User: The target is an RNA-binding protein from Halomonadaceae: MIAEAFGDTPELIDECARLVNAGIKRASCGLKVSYLAANERLPTVGQLTVVLDSLEAPVCIVALTSVTTCRFDEVTPAFAALEGEGDGTYAWWHREHVRFFQHEAAGLGVEFTDASELVLERFEKVFP

The starting antibody Fv, numbered sequentially along each chain, is: VH: QITLKESGPTLVKPTQTLTLTCTFSGFFETRNNLPYSWIRQPPGKALEWLASINNYDQKYYNPSLKSRLTVTKDTSKNQVVLTMTNMDPVDTATYYCARLNLGRGYYWGQGTLVTVSS VL: DIQMTQSPSSLSTSVGDRVTITCRASQDIYTVLAWYQQKPGKAPKLLIYDASRLGSGVASRFSGSGSGTDFTFTISSLQPEDVATYFCQQTEYYPYTFGQGTKLEIK

In silico complex, binder last:
């Protein structure tokens, strides 16, 4: 069973876990190069994922309902709203994700640009 | 549960190469870039970080010991291996395997005492 | 390299007393600072991570605060089982570095 922590700081990780557990956060995205660098296969619909908090404790289980890819500049306001983060706006989502992906890309030694490929995941909580 | 266990020789002669293996389990496999590290503590002294290896096979070494250290990871075997060349009696210490958690604190193995003497 | 300066190096106090230990980083490490407890012959145990967050299963009498370069670790009411050496550590920048430790004893 795959596990996921959403965010790059303990505060963001705990908040995202809370949002997923509350049914508010129903989507996430990550850099495709991160999946490849970790030797992970891309996730598949139906895959179960354990959501972790910053102490690596299980918070809930989600099932993937959609897996697609697109460029960062192709993410829609509708998808950003499904992520349920911040005020739910595309502007907030964009600003936070530029910061987040620049940080992630730097850790991989690659450049993040508007053309960077993302893996977009949609999911629903299935436990509890 | 999360476990880390160090294994290897407890006695090494000066100039020999030390090889230590850390076997880990109970960690969820994630995309998060959380390094495994080797840390040592000479008897009665402070902890000293030696090396780290992350999920992207990037390796980082203590600059004062860099020429003597090699760290590798085999995820299929759940193992991290430290090699330290040209051991000296001053290298006598307890050697720990540790993994950085999502909050950037360490989870520690129990440690293994390595004595370097003739 | 980031030097971590911890004080005091030793402390002797009574059960029930408030204990305060400080750690100073030579450069800004934001909040990327952990506190560990180590008893003789044992591995370090994580007490506080990210400067102020309580580790799993850690008693609420332990706390941490600070950001930037100045950090404080507190035991609100010392218990007999808290006799140990306490260390701070930064993991913001390689090489990761530890404080030299504070040996805590009961009078």
């Amino acid at each position: 069973m795959i596990a996921e922590a959403f965010g790059d700081t303990p505060e963001l990780i705990d908040e995202c876990a809370r949002l997923v557990n509350a049914g508010i956060k129903r989507a996430s995205c990550g850099l495709k190069v991160s999946y490849l660098a970790a030797n992970e296969r891309l996730p598949t619909v139906g895959q179960l994922t354990v959501v972790l908090d910053s102490l690596e404790a299980p918070v809930c289980i989600v099932a993937l309902t959609s897996v697609t890819t697109c460029r960062f500049d192709e993410v829609t306001p509708a998808f950003a709203a499904l992520e349920g983060e911040g005020d739910g706006t595309y502007a907030w989502w964009h600003r936070e994700h530029v910061r987040f992906f620049q940080h992630e890309a730097a850790g991989l030694g690659v450049e993040f640009t508007d053309a960077s490929e993302l893996v977009l995941e949609r999911f629903e909580k299935v436990f509890p | 549960q999360i476990t880390l266990k160090e294994s290897g020789p407890t006695l090494v002669k000066p100039t020999q190469t030390l090889t230590l293996t850390c076997t880990f389990s109970g960690f969820f496999e994630t995309r998060n870039n959380l390094p495994y590290s080797w840390i040592r503590q000479p008897p009665g002294k402070a902890l000293e970080w030696l090396a780290s290896i992350n999920n992207y096979d990037q390796k980082y070494y203590n600059p004062s010991l860099k020429s003597r250290l090699t760290v590798t990871k085999d995820t299929s075997k759940n193992q991290v291996v430290l090699t330290m060349t040209n051991m000296d009696p001053v290298d006598t210490a307890t050697y720990y395997c540790a993994r950085l958690n999502l909050g950037r604190g360490y989870y520690w193995g129990q440690g293994t005492l390595v004595t370097v003497s003739s | 390299d980031i030097q971590m300066t911890q004080s005091p190096s030793s402390l002797s106090t009574s059960v029930g007393d408030r204990v305060t230990i400080t750690c100073r980083a030579s450069q800004d490490i934001y909040t990327v600072l952990a506190w560990y407890q180590q008893k003789p012959g044992k591995a370090p145990k994580l007490l506080i991570y990210d400067a102020s967050r309580l580790g799993s299963g850690v008693a609420s009498r332990f706390s941490g605060s600070g950001s930037g370069t100045d950090f404080t670790f507190t035991i609100s009411s010392l218990q007999p089982e808290d006799v140990a050496t306490y260390f701070c550590q930064q993991t913001e920048y390689y090489p990761y570095t530890f404080g030299q430790g504070t040996k805590l004893e009961i009078k």

Model: All structures and binding outcomes here are computational estimates, and none has been measured.

User: What happens with heavy-chain F28->S and N32->T?

Model: Heavy-chain F28 rests against target A3, L52 and P58, while heavy-chain N32 grazes target A5 and G7. The pair is predicted to be very harmful. No reliable pose emerges, so lost aromatic packing is only a plausible explanation.

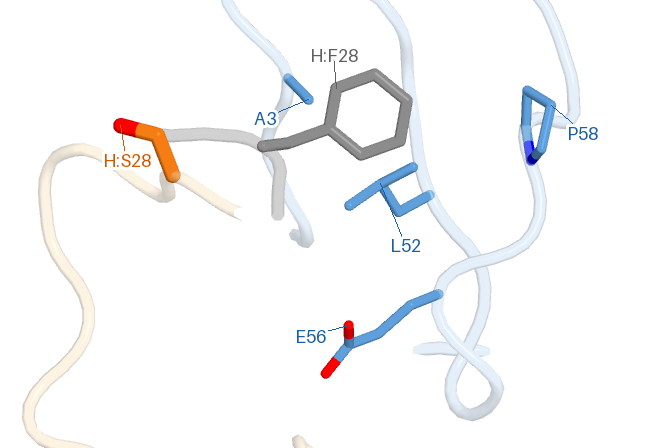
Heavy-chain F28->S near target A3, L52, E56 and P58, with the old side chain gray, the new one orange and target residues blue. The close-ups each come from a single predicted structure, whose polar contacts are dashed; the text goes by what most predictions agree on, which may be fewer bonds.

User: What about heavy-chain F28->N with light-chain Y49->F?

Model: Besides that same phenylalanine, this replaces a tyrosine that contacts target P10 and L55 and hydrogen-bonds to S54. This variant is also predicted to be very harmful, leaving the start as the running best. It cannot be placed confidently on the target; losing the heavy-chain ring, the light-chain hydroxyl or both could be responsible.

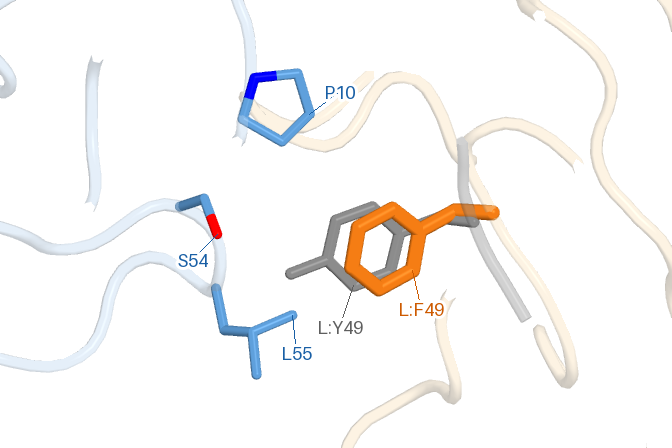
Light-chain Y49->F beside target P10, S54 and L55.

User: And heavy-chain N101->G with G103->S?

Model: In CDR-H3, N101 only brushes target E56, as G103 does target P10 and S54. Predicted to be very helpful, this pair becomes the running best. Heavy-chain S103 forms a backbone-to-backbone hydrogen bond with target S54, and heavy-chain Y107 gains contact with target E56. The loop may settle more comfortably, though neither mutation can take the credit alone.

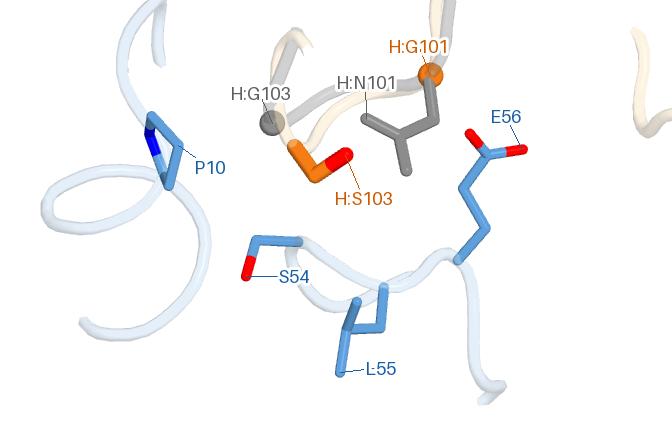
Heavy-chain N101->G and G103->S with target P10, S54, L55 and E56.

User: How do heavy-chain R31->E and light-chain R53->H fare?

Model: Heavy-chain R31 forms a salt bridge with target E4, and both leans on and hydrogen-bonds to target Y35. Light-chain R53 pairs with target D14. Replacing both is predicted to be very harmful. There is no dependable pose to inspect, but removing positive charges probably suits this acidic surface poorly.

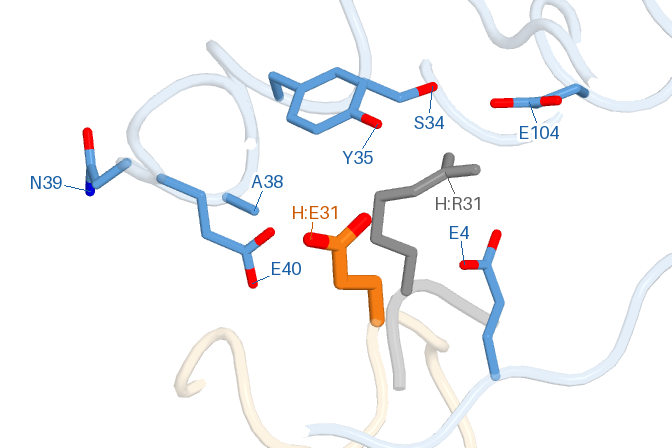
Heavy-chain R31->E amid target residues including E4, Y35 and E40.

User: What does light-chain R53->W do alone?

Model: It removes the CDR-L2 salt bridge to target D14 and is predicted to be harmful. Tryptophan finds no lasting contact. Heavy-chain R104 gains contacts with target T9, P10 and the D8 backbone, but these apparently cannot replace the charge pair.

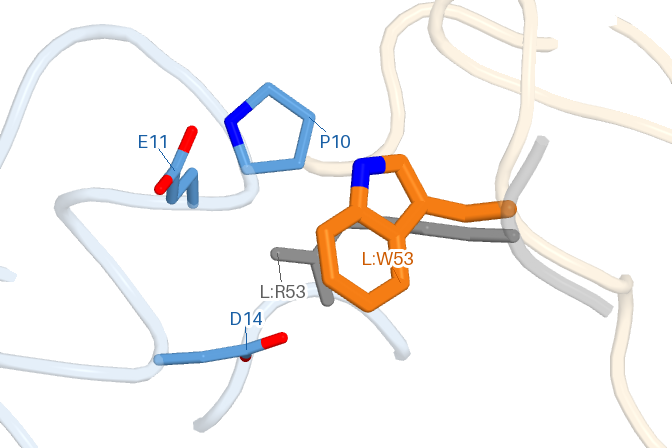
Light-chain R53->W near target P10, E11 and D14.

User: And heavy-chain N55->K?

Model: This CDR-H2 asparagine hardly reaches target A37. The mutation is predicted to be helpful and joins the running best. Lysine makes a salt bridge with target E40, suggesting that its length and charge bring another acidic partner into play.

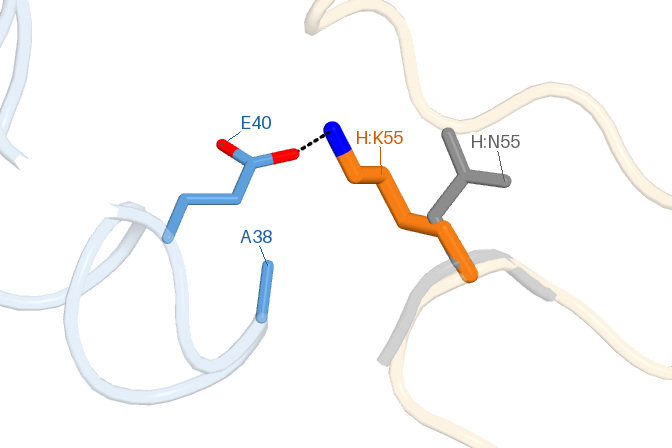
Heavy-chain N55->K with target A38 and E40.

User: What about heavy-chain G101->R?

Model: The glycine has only glancing contact with target E56, and arginine here is predicted to be harmful. It engages that glutamate no better. Heavy-chain Y107 loses its hydrogen bond to the target L55 backbone, light-chain R53 loses contact with target E11, and heavy-chain N32 switches its hydrogen bond from the backbone of target G7 to A5. Glycine's smallness or flexibility may matter to the loop.

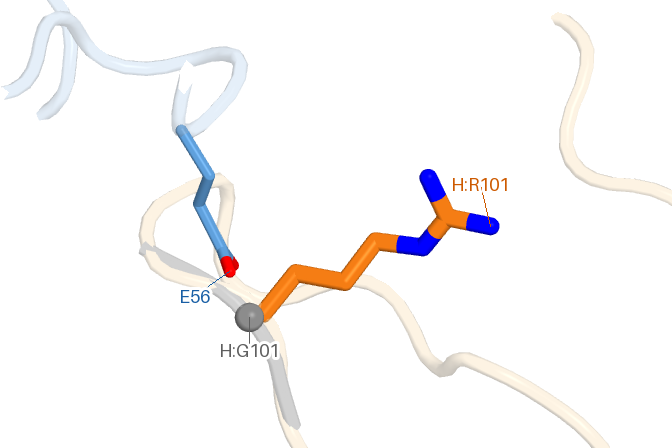
Heavy-chain G101->R beside target E56.

User: How does heavy-chain Y60->L compare?

Model: This CDR-H2 tyrosine has no persistent target contact. The mutation is predicted to be harmless, about level with the running best, and is not kept. Leucine also stays unengaged, which probably explains the tolerance, although heavy-chain N32 loses its hydrogen bond to target G7.

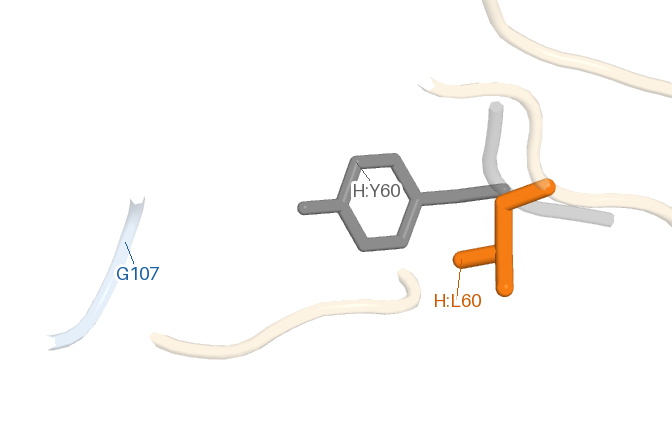
Heavy-chain Y60->L with target G107.

User: What happens with heavy-chain F28->L and R31->E?

Model: In CDR-H1, the phenylalanine covers target A3, L52 and P58, and the arginine holds target E4 and Y35. Together the mutations are predicted to be very harmful. Leucine touches target A3 and V50. Glutamate contacts target I2 and E4 and makes a backbone hydrogen bond with A3, but lies near the negative E40. Among other shifts, heavy-chain T30 leaves target A3. Charge repulsion, the lost salt bridge and poorer packing may all contribute.

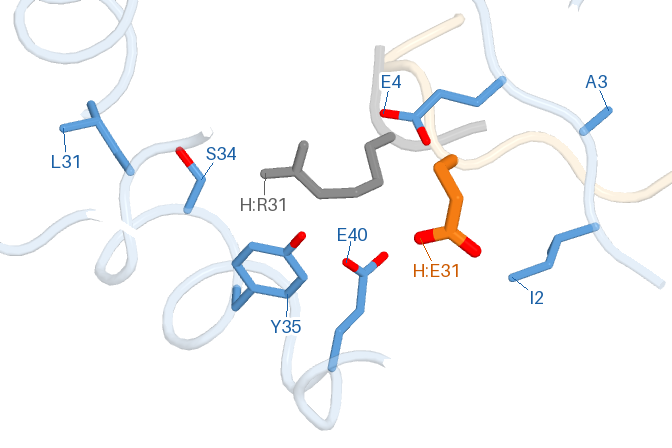
Heavy-chain R31->E among target residues including I2, A3, E4, Y35 and E40.

User: And heavy-chain T30->I?

Model: The threonine lies against target A3 and E4. Isoleucine is predicted to be helpful and is carried forward. It contacts target L52 and E56 instead, while heavy-chain F28 reaches target V50. Target M1 gains packing from heavy-chain F27 and a backbone hydrogen bond with heavy-chain E29, though heavy-chain N32 loses its bond to target G7. The more hydrophobic side chain seems to seat CDR-H1 better along the target's first strand.

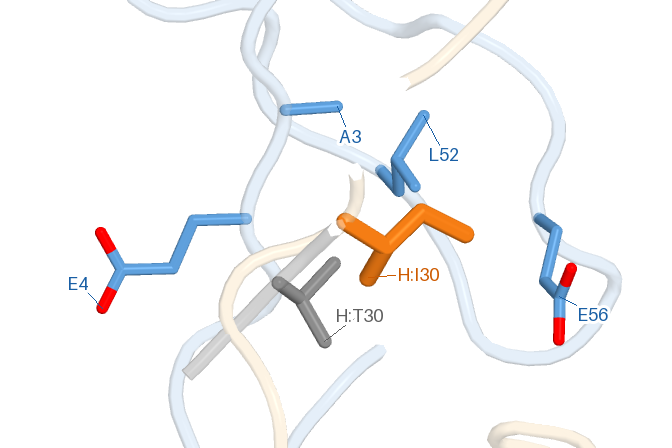
Heavy-chain T30->I with target A3, E4, L52 and E56.

User: What about heavy-chain G101->H with S103->T?

Model: The glycine skims target E56, and the serine shares a backbone hydrogen bond with target S54. Against the running best, this variant is predicted to be very harmful. Histidine contacts target L55, and threonine touches S54 without that bond. CDR-H1 also loses some packing against target M1, L52 and E56. Added bulk in CDR-H3 may displace the neighbouring loop, but the mutations' shares cannot be separated.

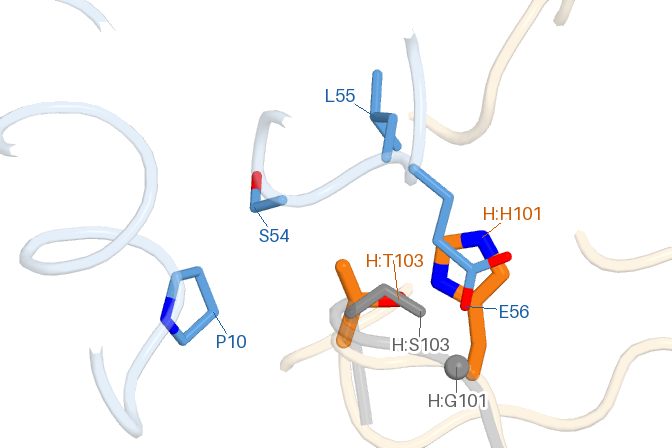
Heavy-chain G101->H and S103->T near target P10, S54, L55 and E56.

User: How does heavy-chain Y60->V fare?

Model: The tyrosine still lacks a steady target partner, and valine is predicted to be harmless, with no real gain, so the running best stands. Valine makes no stable contact either. Heavy-chain K55 loses its contact with target A38, apparently at little cost.

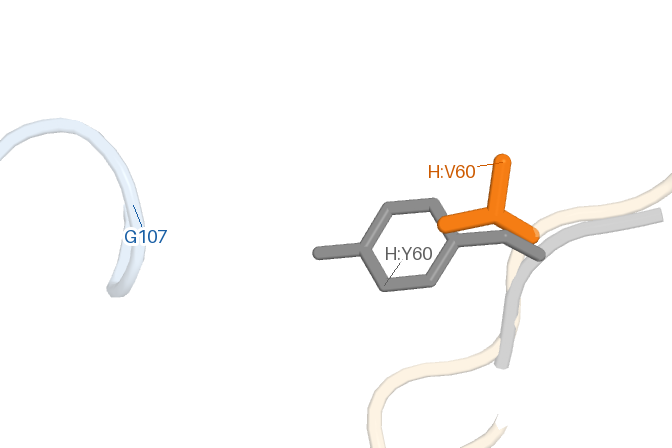
Heavy-chain Y60->V with target G107.

User: And light-chain T91->S?

Model: This CDR-L3 threonine does not consistently touch the target. The swap is predicted to be neutral and is not retained. Serine likewise stays clear, so the missing methyl group probably matters little.

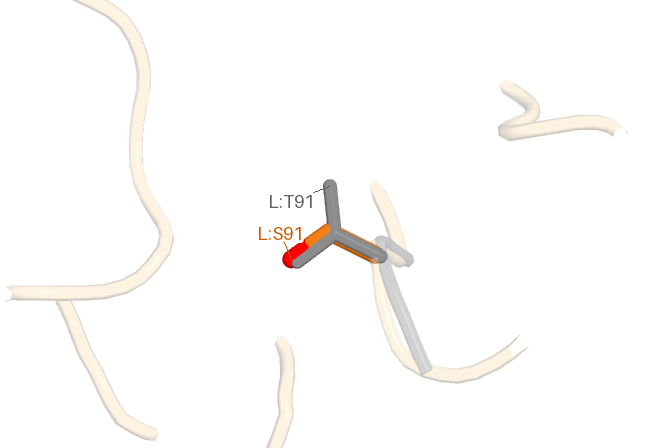
Light-chain T91->S, with no target residue close enough to draw.

User: What do heavy-chain I30->L and light-chain Y49->R do?

Model: The isoleucine contacts target L52 and E56; the framework tyrosine rests on target P10 and L55 and hydrogen-bonds to S54. This combination is predicted to be harmful. Leucine shifts to target A3, while arginine keeps the target S54 and L55 contacts but loses P10. Either loss of packing could explain the result.

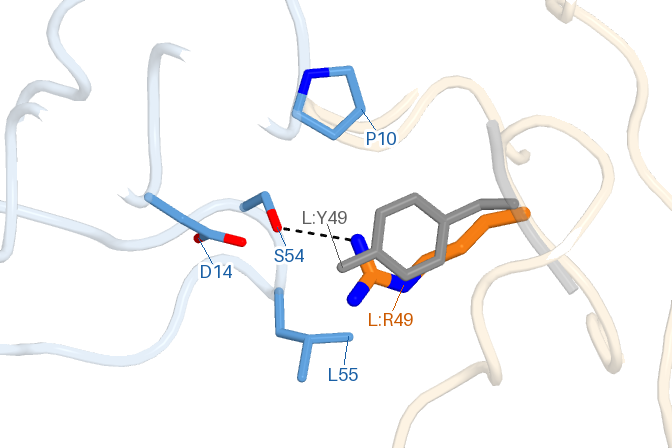
Light-chain Y49->R beside target P10, D14, S54 and L55.

User: Which variant is best overall, and what does this target want from a binder?

Model: The best carries heavy-chain T30->I, N55->K, N101->G and G103->S, together predicted to be very helpful relative to the start: VH: QITLKESGPTLVKPTQTLTLTCTFSGFFEIRNNLPYSWIRQPPGKALEWLASINKYDQKYYNPSLKSRLTVTKDTSKNQVVLTMTNMDPVDTATYYCARLGLSRGYYWGQGTLVTVSS VL: DIQMTQSPSSLSTSVGDRVTITCRASQDIYTVLAWYQQKPGKAPKLLIYDASRLGSGVASRFSGSGSGTDFTFTISSLQPEDVATYFCQQTEYYPYTFGQGTKLEIK

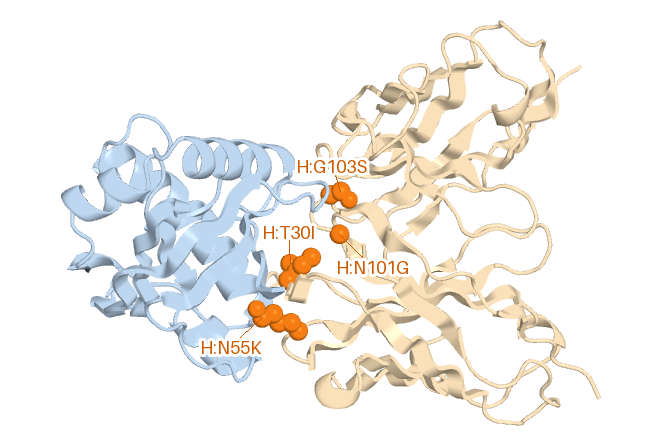
The whole final complex, with the target pale blue, the binder pale orange and side chains that differ from the start as orange spheres.

The predictions favor hydrophobic side chains around target L52: heavy-chain F28, I30 and L102, although L102 is never varied. They also favor positive charges that reach acidic partners, with heavy-chain K55 at target E40, light-chain R53 at target D14 and heavy-chain R31 at target E4. Light-chain Y49 supplies a ring for target P10 and L55 and a hydrogen bond to S54. Support for that tyrosine, and for heavy-chain F28 and R31, rests on contacts and paired mutations only.

In CDR-H3, the predictions favor small residues, heavy-chain G101 with S103, and a backbone hydrogen bond to target S54. Heavy-chain Y60 and light-chain T91 tolerate the mutations tried without benefit. The changes to avoid appear to be bulk at heavy-chain 101, a smaller side chain at heavy-chain 28, negative charge at heavy-chain 31 and loss of positive charge at light-chain 53.